Reading a minibinder's interface with F-box protein At3g56470

The target is the F-box protein At3g56470 from Arabidopsis thaliana, or possibly one domain of it. Its binding site is a stretch of beta strand together with the neighbouring strands and loops.

Target sequence: MVTRRRSKKKKKTKRKKQSSKEKEKYQTFINLPCDLLQLVISRLPLKDNIRASAVCKTWHEACVSLRVIHTSPWLIYFSKTDDSYELYDPSMQKNCNLHFPELSGFRVCYSKDGWLLMYNPNSYQLLFFNPFTRDCVPMPTLWMAYDQRMAFSCAPTSTSCLLFTVTSVTWNYITIKTYFANAKEWKTSVFKNRLQRNFNTFEQIVFSNGVFYCLTNTGCLALFDPSLNYWNVLPGRPPKRPGSNGCFMTEHQGEIFLIYMYRHMNPTVLKLDLTSFEWAERKTLGGLTIYASALSSESRAEQQKQSGIWNCLCLSVFHGFKRTCIYYKVDEESEVCFKWKKQNPYENIWIMPPLNLIDLPLFDHRI

The starting design, a 96-residue minibinder: SKVKITIRVEVTGDPEELEEFWKKIWELVEELAEKLGVEVEISVTSDNGKLEIRVEVKFEDPEEARELAERIKELVEKIAKEMGLEVEIEVKVEEK

Predicted complex (target, then binder):
């Protein structure tokens, strides 16, 4: 690494504090204190961070620690023409295009904690996919109705991962299916459908504090508590203006947010009061940044200004025939610049990279 | 509400017979509840060849609630016998 400091900017009385400078220079360079090493490494692109982590154990620990602190969501989209997908890191403006034919015919149903739940409607195959590690975890097959929605509670690598499906029909009941651990089959539960009869479908599902919250296209909020096998439709409707053309729901540290998009107005952000089940508009996110996309009901939030995105909604939307990201500053009621603009007819999904990103085979090929 | 009555019906059998069974029970329980002007909560769970039907009634008058519970139990037993199914029925009464 580089020469020692230029601490000799001056001063004669400090001339000989450091004895044996040439020997100590080499040893000091390799044995920098962690704080100084982190400062140096923080200026490196991801590729160079990964290379620096191979220098020695101390450098490895510093590089990994910095990656954990600076993690923000990436975008993924799937090509329909060549069985590939692209991962894009907007903070570093870097992308990887990856070929993975084993996912031919699958579509994304839900995204959380760096994992995608994927379904093949022709084979009824269901699996978890991590696009960073390329790990697949198969699940029991399931026939899905057109209006059936799916979610899961946490990464499939956890022993507590619970799969959840809900369908609402024009009938008197709601059917819920759950799958937990290595059970042989799906558990089915049926409850009264307390929603209005005509044409309710579930649009958004989030998992928070052991409960699945399900929002319908008409604004009804329902919950399912799997530990109690309990279903209920909650009172109240979020204030929704006419002309909404998009809806996102997300969870952060037990708080549930709902975002409505409008063609000719700024997005609105609502927060659920978990005691009254009323929705309140938020004029600020308190420094939280929410990443939302059409197929994801969960986005990771950025609470620090380190990424340059603070107190924002980062929305993956269509504009014309192009996929783009809109950064909207909530407390300023203003759009910020586009960070990524690509002609892409497919859905883009925000997804968190794993904390141990450097051990991934994918980056050996494309970094 | 002074009383909560829970009726739990457990039965094992062929999935198609179990589906026919719980749909019949559901319809009849709702019919009876409407005639008596009471609200009931019904849920059904199917797991590994076992079916559980859960009926909960909240009522101010314990005598009327117990009467409804007994009527539901009789209907369940009748339908189960007609379909050749063995059922286990538990009734739980909780007072406030």
């Amino acid at each position: 690494m580089v020469t020692r400091r230029r601490s000799k900017k001056k001063k004669k009385t400090k001339r000989k504090k450091q004895s044996s400078k040439e020997k100590e220079k080499y040893q000091t360079f390799i044995n920098l204190p962690c704080d100084l090493l982190q400062l140096v490494i923080s200026r490196l692109p991801l590729k160079d961070n990964i290379r620096a982590s191979a220098v020695c154990k101390t450098w490895h620990e510093a590089c990994v620690s910095l990656r954990v602190i600076h993690t923000s969501p990436w975008l993924i989209y799937f090509s329909k023409t060549d069985d590939s997908y692209e991962l894009y890191d907007p903070s570093m403006q870097k992308n990887c295009n990856l070929h993975f034919p084993e996912l031919s015919g699958f579509r994304v149903c839900y995204s959380k904690d760096g994992w995608l739940l994927m379904y093949n409607p022709n084979s009824y195959q269901l699996l978890f996919f991590n696009p960073f590690t390329r790990d697949c975890v198969p699940m029991p097959t399931l026939w899905m109705a057109y209006d059936q929605r799916m979610a899961f509670s946490c990464a499939p690598t956890s022993t507590s991962c619970l799969l959840f499906t809900v369908t609402s029909v024009t009938w008197n009941y709601i059917t819920i299916k759950t799958y937990f651990a290595n059970a042989k089959e799906w558990k089915t539960s049926v409850f009264k459908n307390r929603l209005q009869r005509n044409f309710n479908t579930f649009e958004q599902i989030v998992f928070s504090n052991g409960v699945f919250y399900c929002l319908t296209n008409t604004g009804c909020l329902a919950l399912f508590d799997p530990s109690l096998n309990y279903w209920n439709v909650l009172p109240g409707r979020p204030p929704k203006r006419p002309g909404s053309n998009g809806c996102f729901m997300t969870e952060h540290q037990g708080e549930i947010f709902l975002i409505y998009m409008y063609r000719h107005m700024n997005p609105t952000v609502l927060k659920l009061d978990l005691t009254s089940f009323e929705w309140a508009e938020r004029k600020t996110l308190g420094g939280l940044t929410i990443y939302a996309s059409a197929l994801s009901s969960e986005s990771r939030a950025e609470q620090q200004k380190q990424s340059g995105i603070w107190n924002c909604l980062c929305l993956s939307v269509f504009h014309g025939f192009k996929r783009t990201c809109i950064y909207y500053k909530v407390d300023e009621e203003s759009e910020v610049c586009f960070k990524w603009k690509k002609q892409n007819p497919y859905e883009n999904i925000w997804i968190m990279p794993p904390l141990n990103l450097i051990d991934l085979p994918l980056f050996d090929h494309r970094i | 509400s002074k009383v909560k009555i829970t009726i739990r019906v457990e039965v094992t059998g062929d999935p198609e017979e179990l589906e026919e069974f719980w749909k019949k029970i559901w319809e009849l329980v709702e019919e009876l509840a409407e005639k008596l002007g009471v609200e009931v909560e019904i849920s059904v769970t199917s797991d590994n060849g076992k079916l559980e039907i859960r009926v909960e009634v909240k009522f101010e008058d314990p005598e009327e609630a117990r009467e409804l519970a007994e009527r539901i139990k009789e209907l369940v037993e009748k339908i189960a016998k007609e379909m050749g199914l063995e059922v286990e029925i538990e009734v739980k009464v909780e007072e406030k």

On the target, the site takes in the strand from K187 to K192, the strand residues Y173 and N229, and the loop residues N172, K184, E185, W186 and R194. The binder faces it with its first helix, its second strand and the loops at either end of that strand.

All structures and effects described here come from computation, and none has been measured in the laboratory. Each trial makes one swap in the binder and is judged against the baseline, meaning the best design so far.

1. K23, in the binder's first helix, only grazes target Y173. Assume K23L is introduced. Is binding to the target predicted to drop? Result: No, it is predicted to stay about level, and the starting design remains the baseline. L23 makes the same glancing contact with Y173, and elsewhere the backbone of binder G49 picks up a hydrogen bond to target E185. A hydrophobic side chain helps mainly when it can be buried, and this position probably lies too far toward the rim for that.

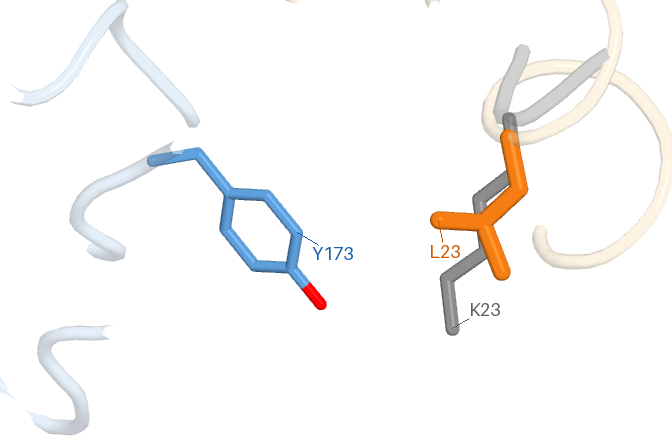
The K23L swap beside target Y173, with the old side chain in gray, the new one in orange and the target residue in blue. Here and below, any dashes link polar atoms that lie close in one sampled model; the text counts only contacts that most of the models share.

2. S43, in the binder's second strand, rests against target F191. Would you expect S43H to leave the target bound more firmly than the baseline does? Result: No, the target is predicted to be held less firmly, so S43 stays. The histidine keeps the contact with F191 and forms a hydrogen bond to target N229, while binder T45 loses its own bond to N229. Binder N48 also loses its backbone bond to target E185. In exchange, binder E27 bonds to target N172 and binder D47 is no longer close to the like charge of E185. Histidine's polar ring may compete with T45 for N229, rearranging the interface at a net cost.

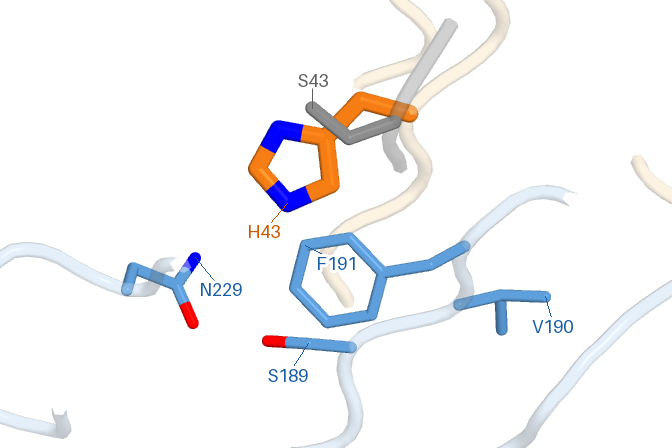
The S43H swap with target S189, V190, F191 and N229.

3. S43Y puts a different ring in place of the same serine, next to target F191. Should this variant be considered a downgrade from the baseline? Result: No, it is a predicted upgrade, and S43Y is carried forward. Y43 lies against F191 without bonding to target N229, and the other contacts hold. A likely explanation is that tyrosine covers more of the phenylalanine than serine can, while avoiding the rearrangement seen with histidine. A ring alone is evidently not enough.

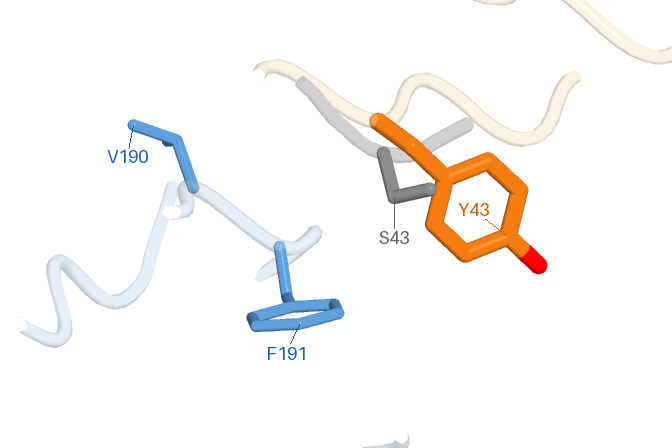
The S43Y swap with target V190 and F191.

4. T45, further along the binder's second strand, leans on target K187 and hydrogen bonds to target N229. What happens to affinity when T45Q is introduced? Result: Predicted affinity falls sharply, and the baseline keeps T45. The variant cannot be placed reliably on the target, so its contacts offer no explanation. Threonine is short, branches at its beta carbon and favors strands, and the longer, more flexible glutamine may lose both that support and the close fit.

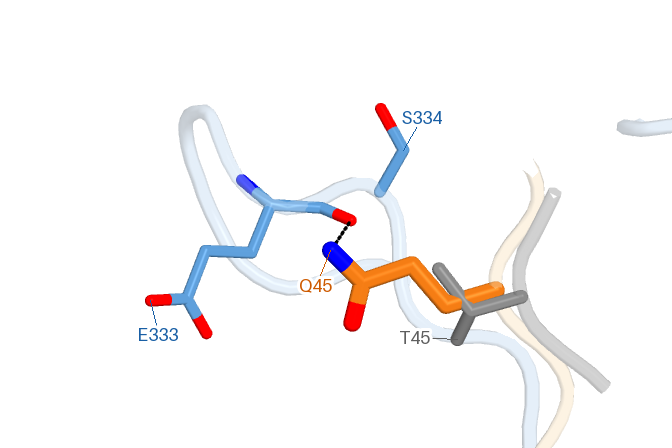
The T45Q swap with target E333 and S334, shown with the old binder laid onto the new pose.

5. W22 extends from the binder's first helix onto target Y173 and V190. Is the design a worse binder after W22A than the baseline is? Result: Yes, it is predicted to bind far worse, and W22 is retained. No dependable bound arrangement emerges for the alanine variant. The tyrosine ring and the valine offer a largely nonpolar patch, and a methyl group presumably cannot cover it as the broad tryptophan ring does.

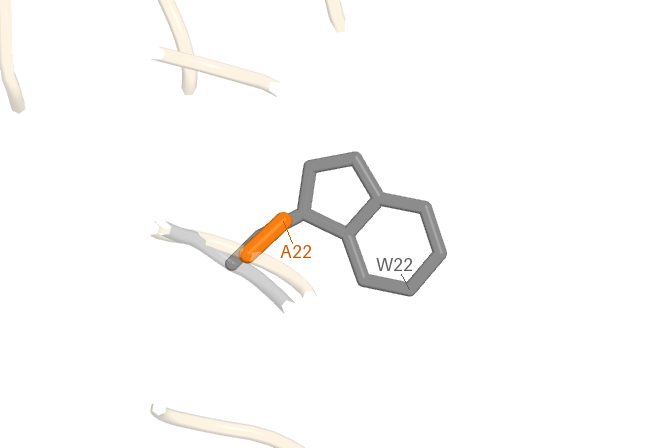
The W22A swap, with the old binder laid onto the new pose and no target residue near enough to be drawn.

6. D47, at the end of the binder's second strand, sits against target K187. Assume D47M is introduced. Is binding predicted to drop? Result: No, it is predicted to stay roughly level, and the baseline is unchanged. M47 also lies against K187. Elsewhere, binder E30 gains a hydrogen bond to target N172 and binder N48 settles against target E185, with no clear net benefit. A negative charge seems dispensable here, perhaps because lysine also has a hydrocarbon stem that a neutral side chain can rest on.

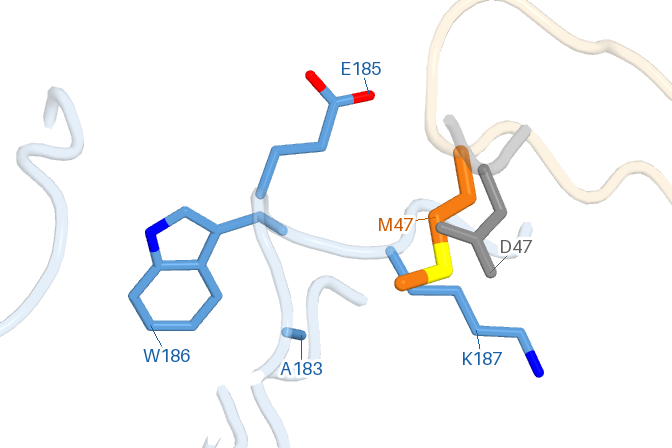
The D47M swap with target A183, E185, W186 and K187.

7. V40, in the loop before the binder's second strand, makes a backbone hydrogen bond to target K192. Do you think V40W leaves the target bound more firmly than the baseline does? Result: No, the modelled binding is less firm, and V40 stays. W40 keeps the backbone bond and adds packing against K192, but the neighbouring binder residue E41 loses its salt bridge with target R194. The bulky ring probably disturbs this end of the strand, giving up a charge pair that is worth more than the added surface.

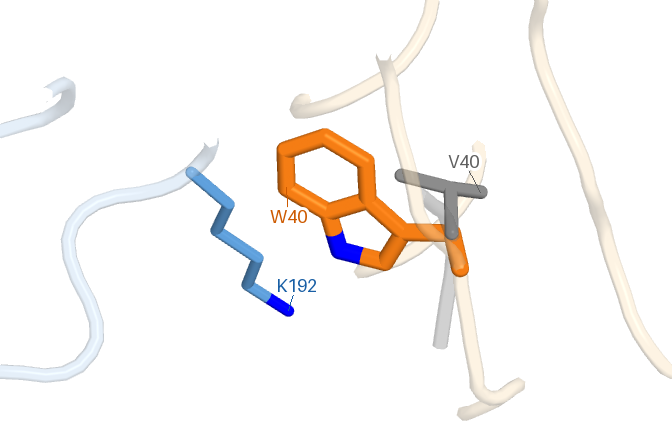
The V40W swap with target K192.

8. W26, one helical turn from W22 in the binder, contacts target Y173, V190, F191 and K192. Should the W26F variant count as a downgrade from the baseline? Result: Yes, it is predicted to be a large downgrade, so W26 remains. The variant's placement is too uncertain for its contacts to be trusted. Phenylalanine is still aromatic, which suggests that the size and shape of tryptophan's double ring are needed to span this patch. A swap that looks conservative can be costly at a closely fitted position.

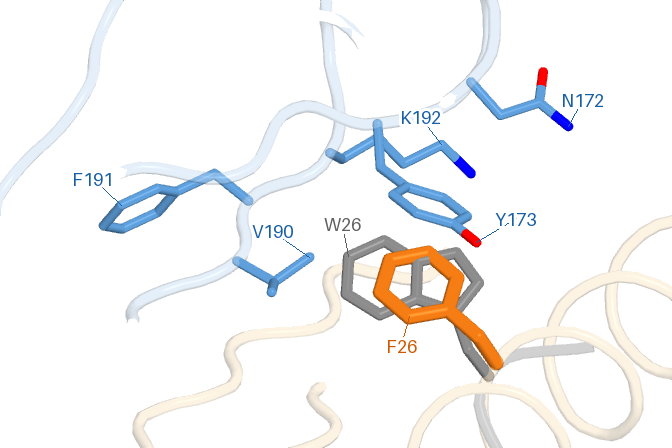
The W26F swap with target N172, Y173, V190, F191 and K192.

9. Binder D47 still rests on target K187, and D47E lengthens it by one methylene group while keeping its charge. What happens to affinity with this swap? Result: Predicted affinity rises slightly, and D47E joins S43Y in the baseline. E47 lies against K187 as the aspartate does, so the contacts do not explain the gain. Extra reach may let the acid sit a little more comfortably by the lysine, although no salt bridge appears and the level outcome with methionine suggests that any preference is weak.

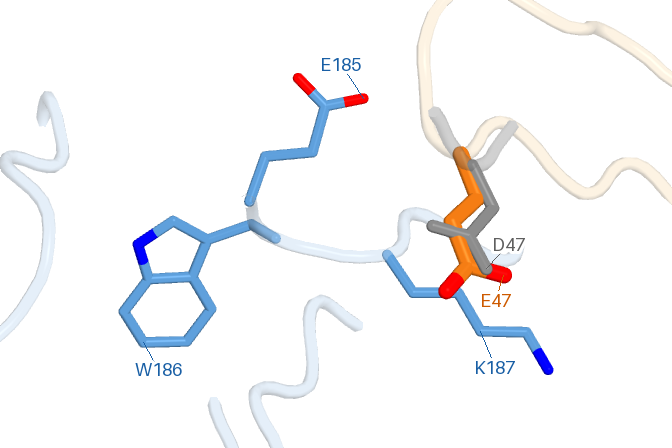
The D47E swap with target E185, W186 and K187.

10. S46, in the binder's second strand, pairs with target T188 through a hydrogen bond between their backbones. Is the design a worse binder after S46V than the baseline is? Result: No, it is predicted to bind about the same, and the swap is not kept. V46 makes the same bond to T188. Because that bond uses main-chain atoms, it can survive a change of side chain, and valine's small nonpolar group apparently adds little.

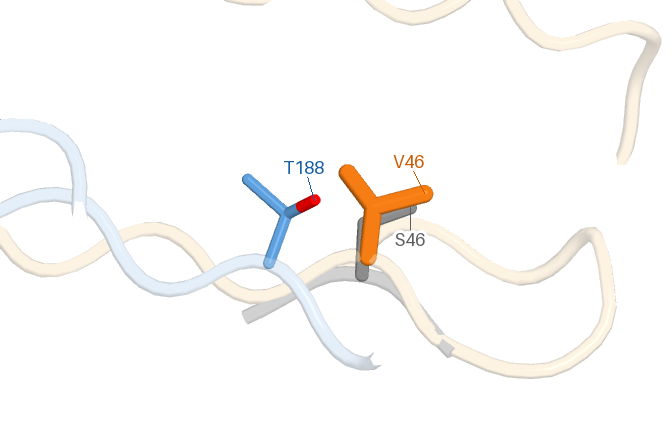
The S46V swap with target T188.

11. Now assume S46L is introduced at the same binder serine, whose backbone pairs with target T188. Is binding predicted to drop? Result: No, it is predicted to rise, and S46L enters the baseline alongside S43Y and D47E. L46 preserves the backbone bond and gains no new partner, so the contacts leave the improvement unexplained. Hydrophobicity alone is an unlikely cause, given the outcome with valine. Leucine reaches further and may fill space or steady the binder in a way that serine and valine cannot.

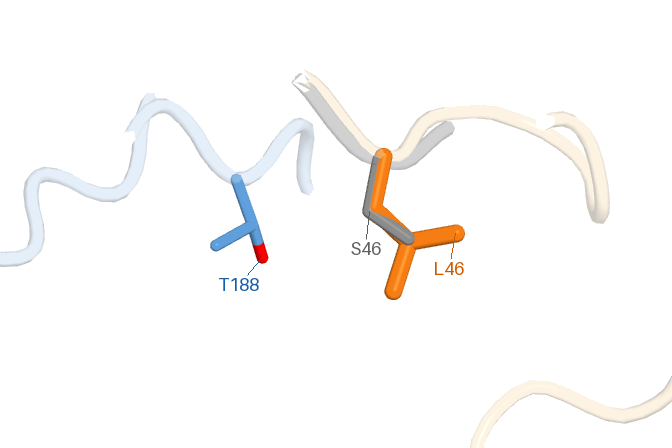
The S46L swap with target T188.

12. E41, at the start of the binder's second strand, forms a salt bridge with target R194. In your view, does E41T leave the target bound more firmly than the baseline does? Result: No, the target is predicted to be held far less firmly, and E41 is kept. T41 has no lasting contact with the target, and binder V40 loses its backbone bond to target K192. A new salt bridge between binder E30 and K192 does not compensate. Threonine has neither glutamate's charge nor its reach, and the setback with V40W also points to the R194 salt bridge as a likely anchor for this end of the strand.

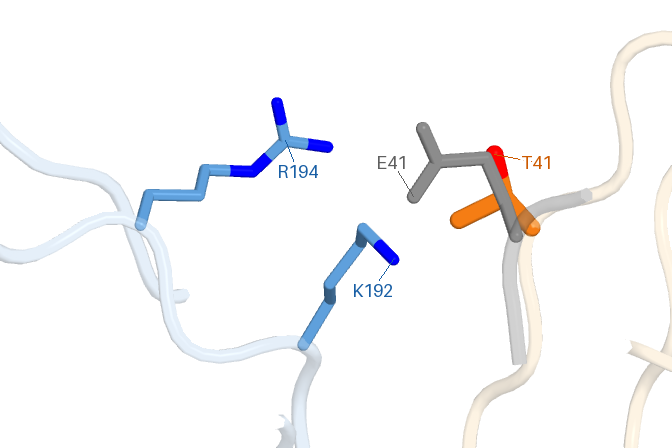
The E41T swap with target K192 and R194.

13. In the present baseline, binder T45 lies against target K187 but no longer bonds to target N229. T45E puts an acidic side chain beside that lysine. Should we regard this variant as a downgrade? Result: Yes, the predicted downgrade is severe, and T45 stays. As with glutamine, no trustworthy bound structure results. Both longer side chains fare badly, whether neutral or charged, so threonine's compact, branched shape probably matters more than the chance of a charge pair.

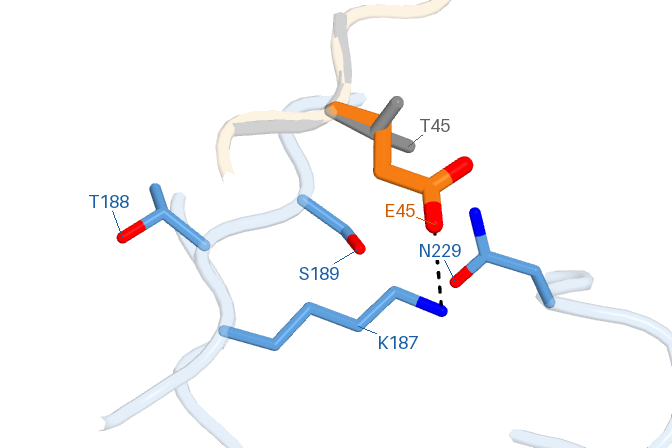
The T45E swap with target K187, T188, S189 and N229.

14. E30, in the binder's first helix, hydrogen bonds to target N172 in the current baseline. What happens to affinity when E30S is introduced? Result: Computed affinity falls, and the baseline keeps E30. S30 makes no consistent contact with the target. Elsewhere, binder E27 bonds to N172, binder E39 forms a salt bridge with target K192, and binder T45 regains its bond to target N229, yet these do not offset the change. Serine is probably too short to reach N172, and it is also less favorable in a helix than glutamate.

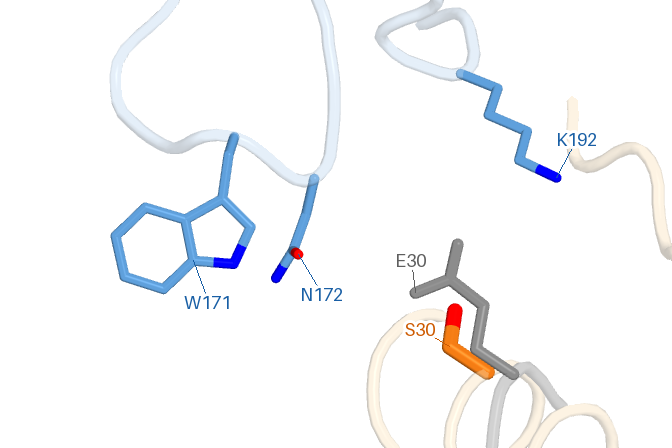
The E30S swap with target W171, N172 and K192.

15. Binder E47 rests on target K187, and E47D restores the original aspartate, now with L46 beside it. Is this variant a worse binder than the baseline? Result: No, it is predicted to bind about the same, and the baseline retains E47. D47 still touches K187 but sits close to the like charge of target E185. Binder G49 loses its backbone bond to E185, while binder T45 bonds to target N229. These changes may roughly cancel, and they caution against reading much into glutamate's earlier slight edge.

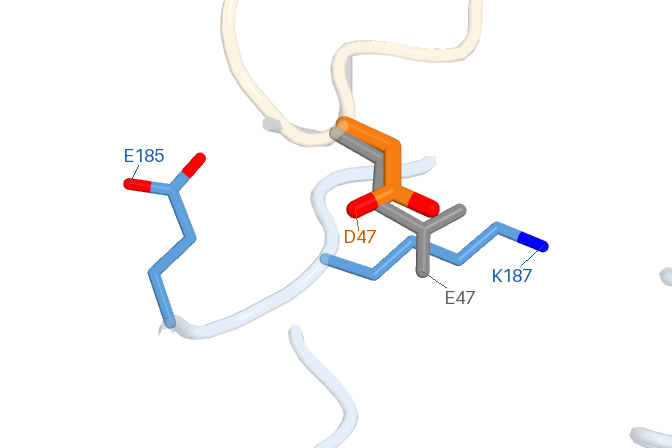
The E47D swap with target E185 and K187.

The best design overall is the one from trial 11, carrying S43Y, S46L and D47E. It is predicted to bind far better than the starting design, though confidence in its modelled interface is only moderate.

Final sequence: SKVKITIRVEVTGDPEELEEFWKKIWELVEELAEKLGVEVEIYVTLENGKLEIRVEVKFEDPEEARELAERIKELVEKIAKEMGLEVEIEVKVEEK

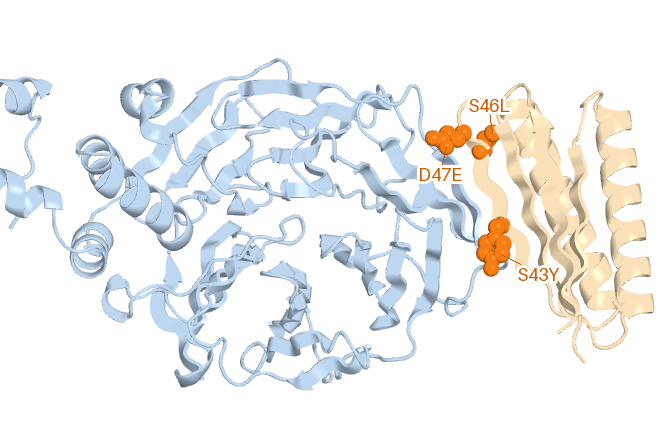
The whole final complex, with the target in pale blue, the binder in pale orange and the side chains that differ from the start as orange spheres.

For this target, the predictions favor a binder that pairs a strand with the target's strand and covers the adjacent nonpolar patch with a helix. Binder V44 and L46 pair through their backbones with target V190 and T188. At the ends, the backbone of binder V40 bonds to target K192, and those of binder N48 and G49 bond to target E185. From the helix, W22 and W26 cover target Y173 and V190, with W26 extending to F191 and K192.

Among the other binder side chains tried, the predictions favor glutamate at 41 for target R194, glutamate at 30 for target N172, tyrosine at 43 against target F191, compact threonine at 45 beside target K187, and leucine at 46. Position 23 accepts lysine or leucine, and position 47 accepts aspartate, methionine or glutamate, with at most a slight preference for glutamate. The predictions weigh most heavily against shrinking either tryptophan, putting a long polar side chain at 45, or trading the acid at 41 for threonine. They also disfavor bulky tryptophan at 40, histidine at 43 and short serine at 30, even though each of these brings new contacts.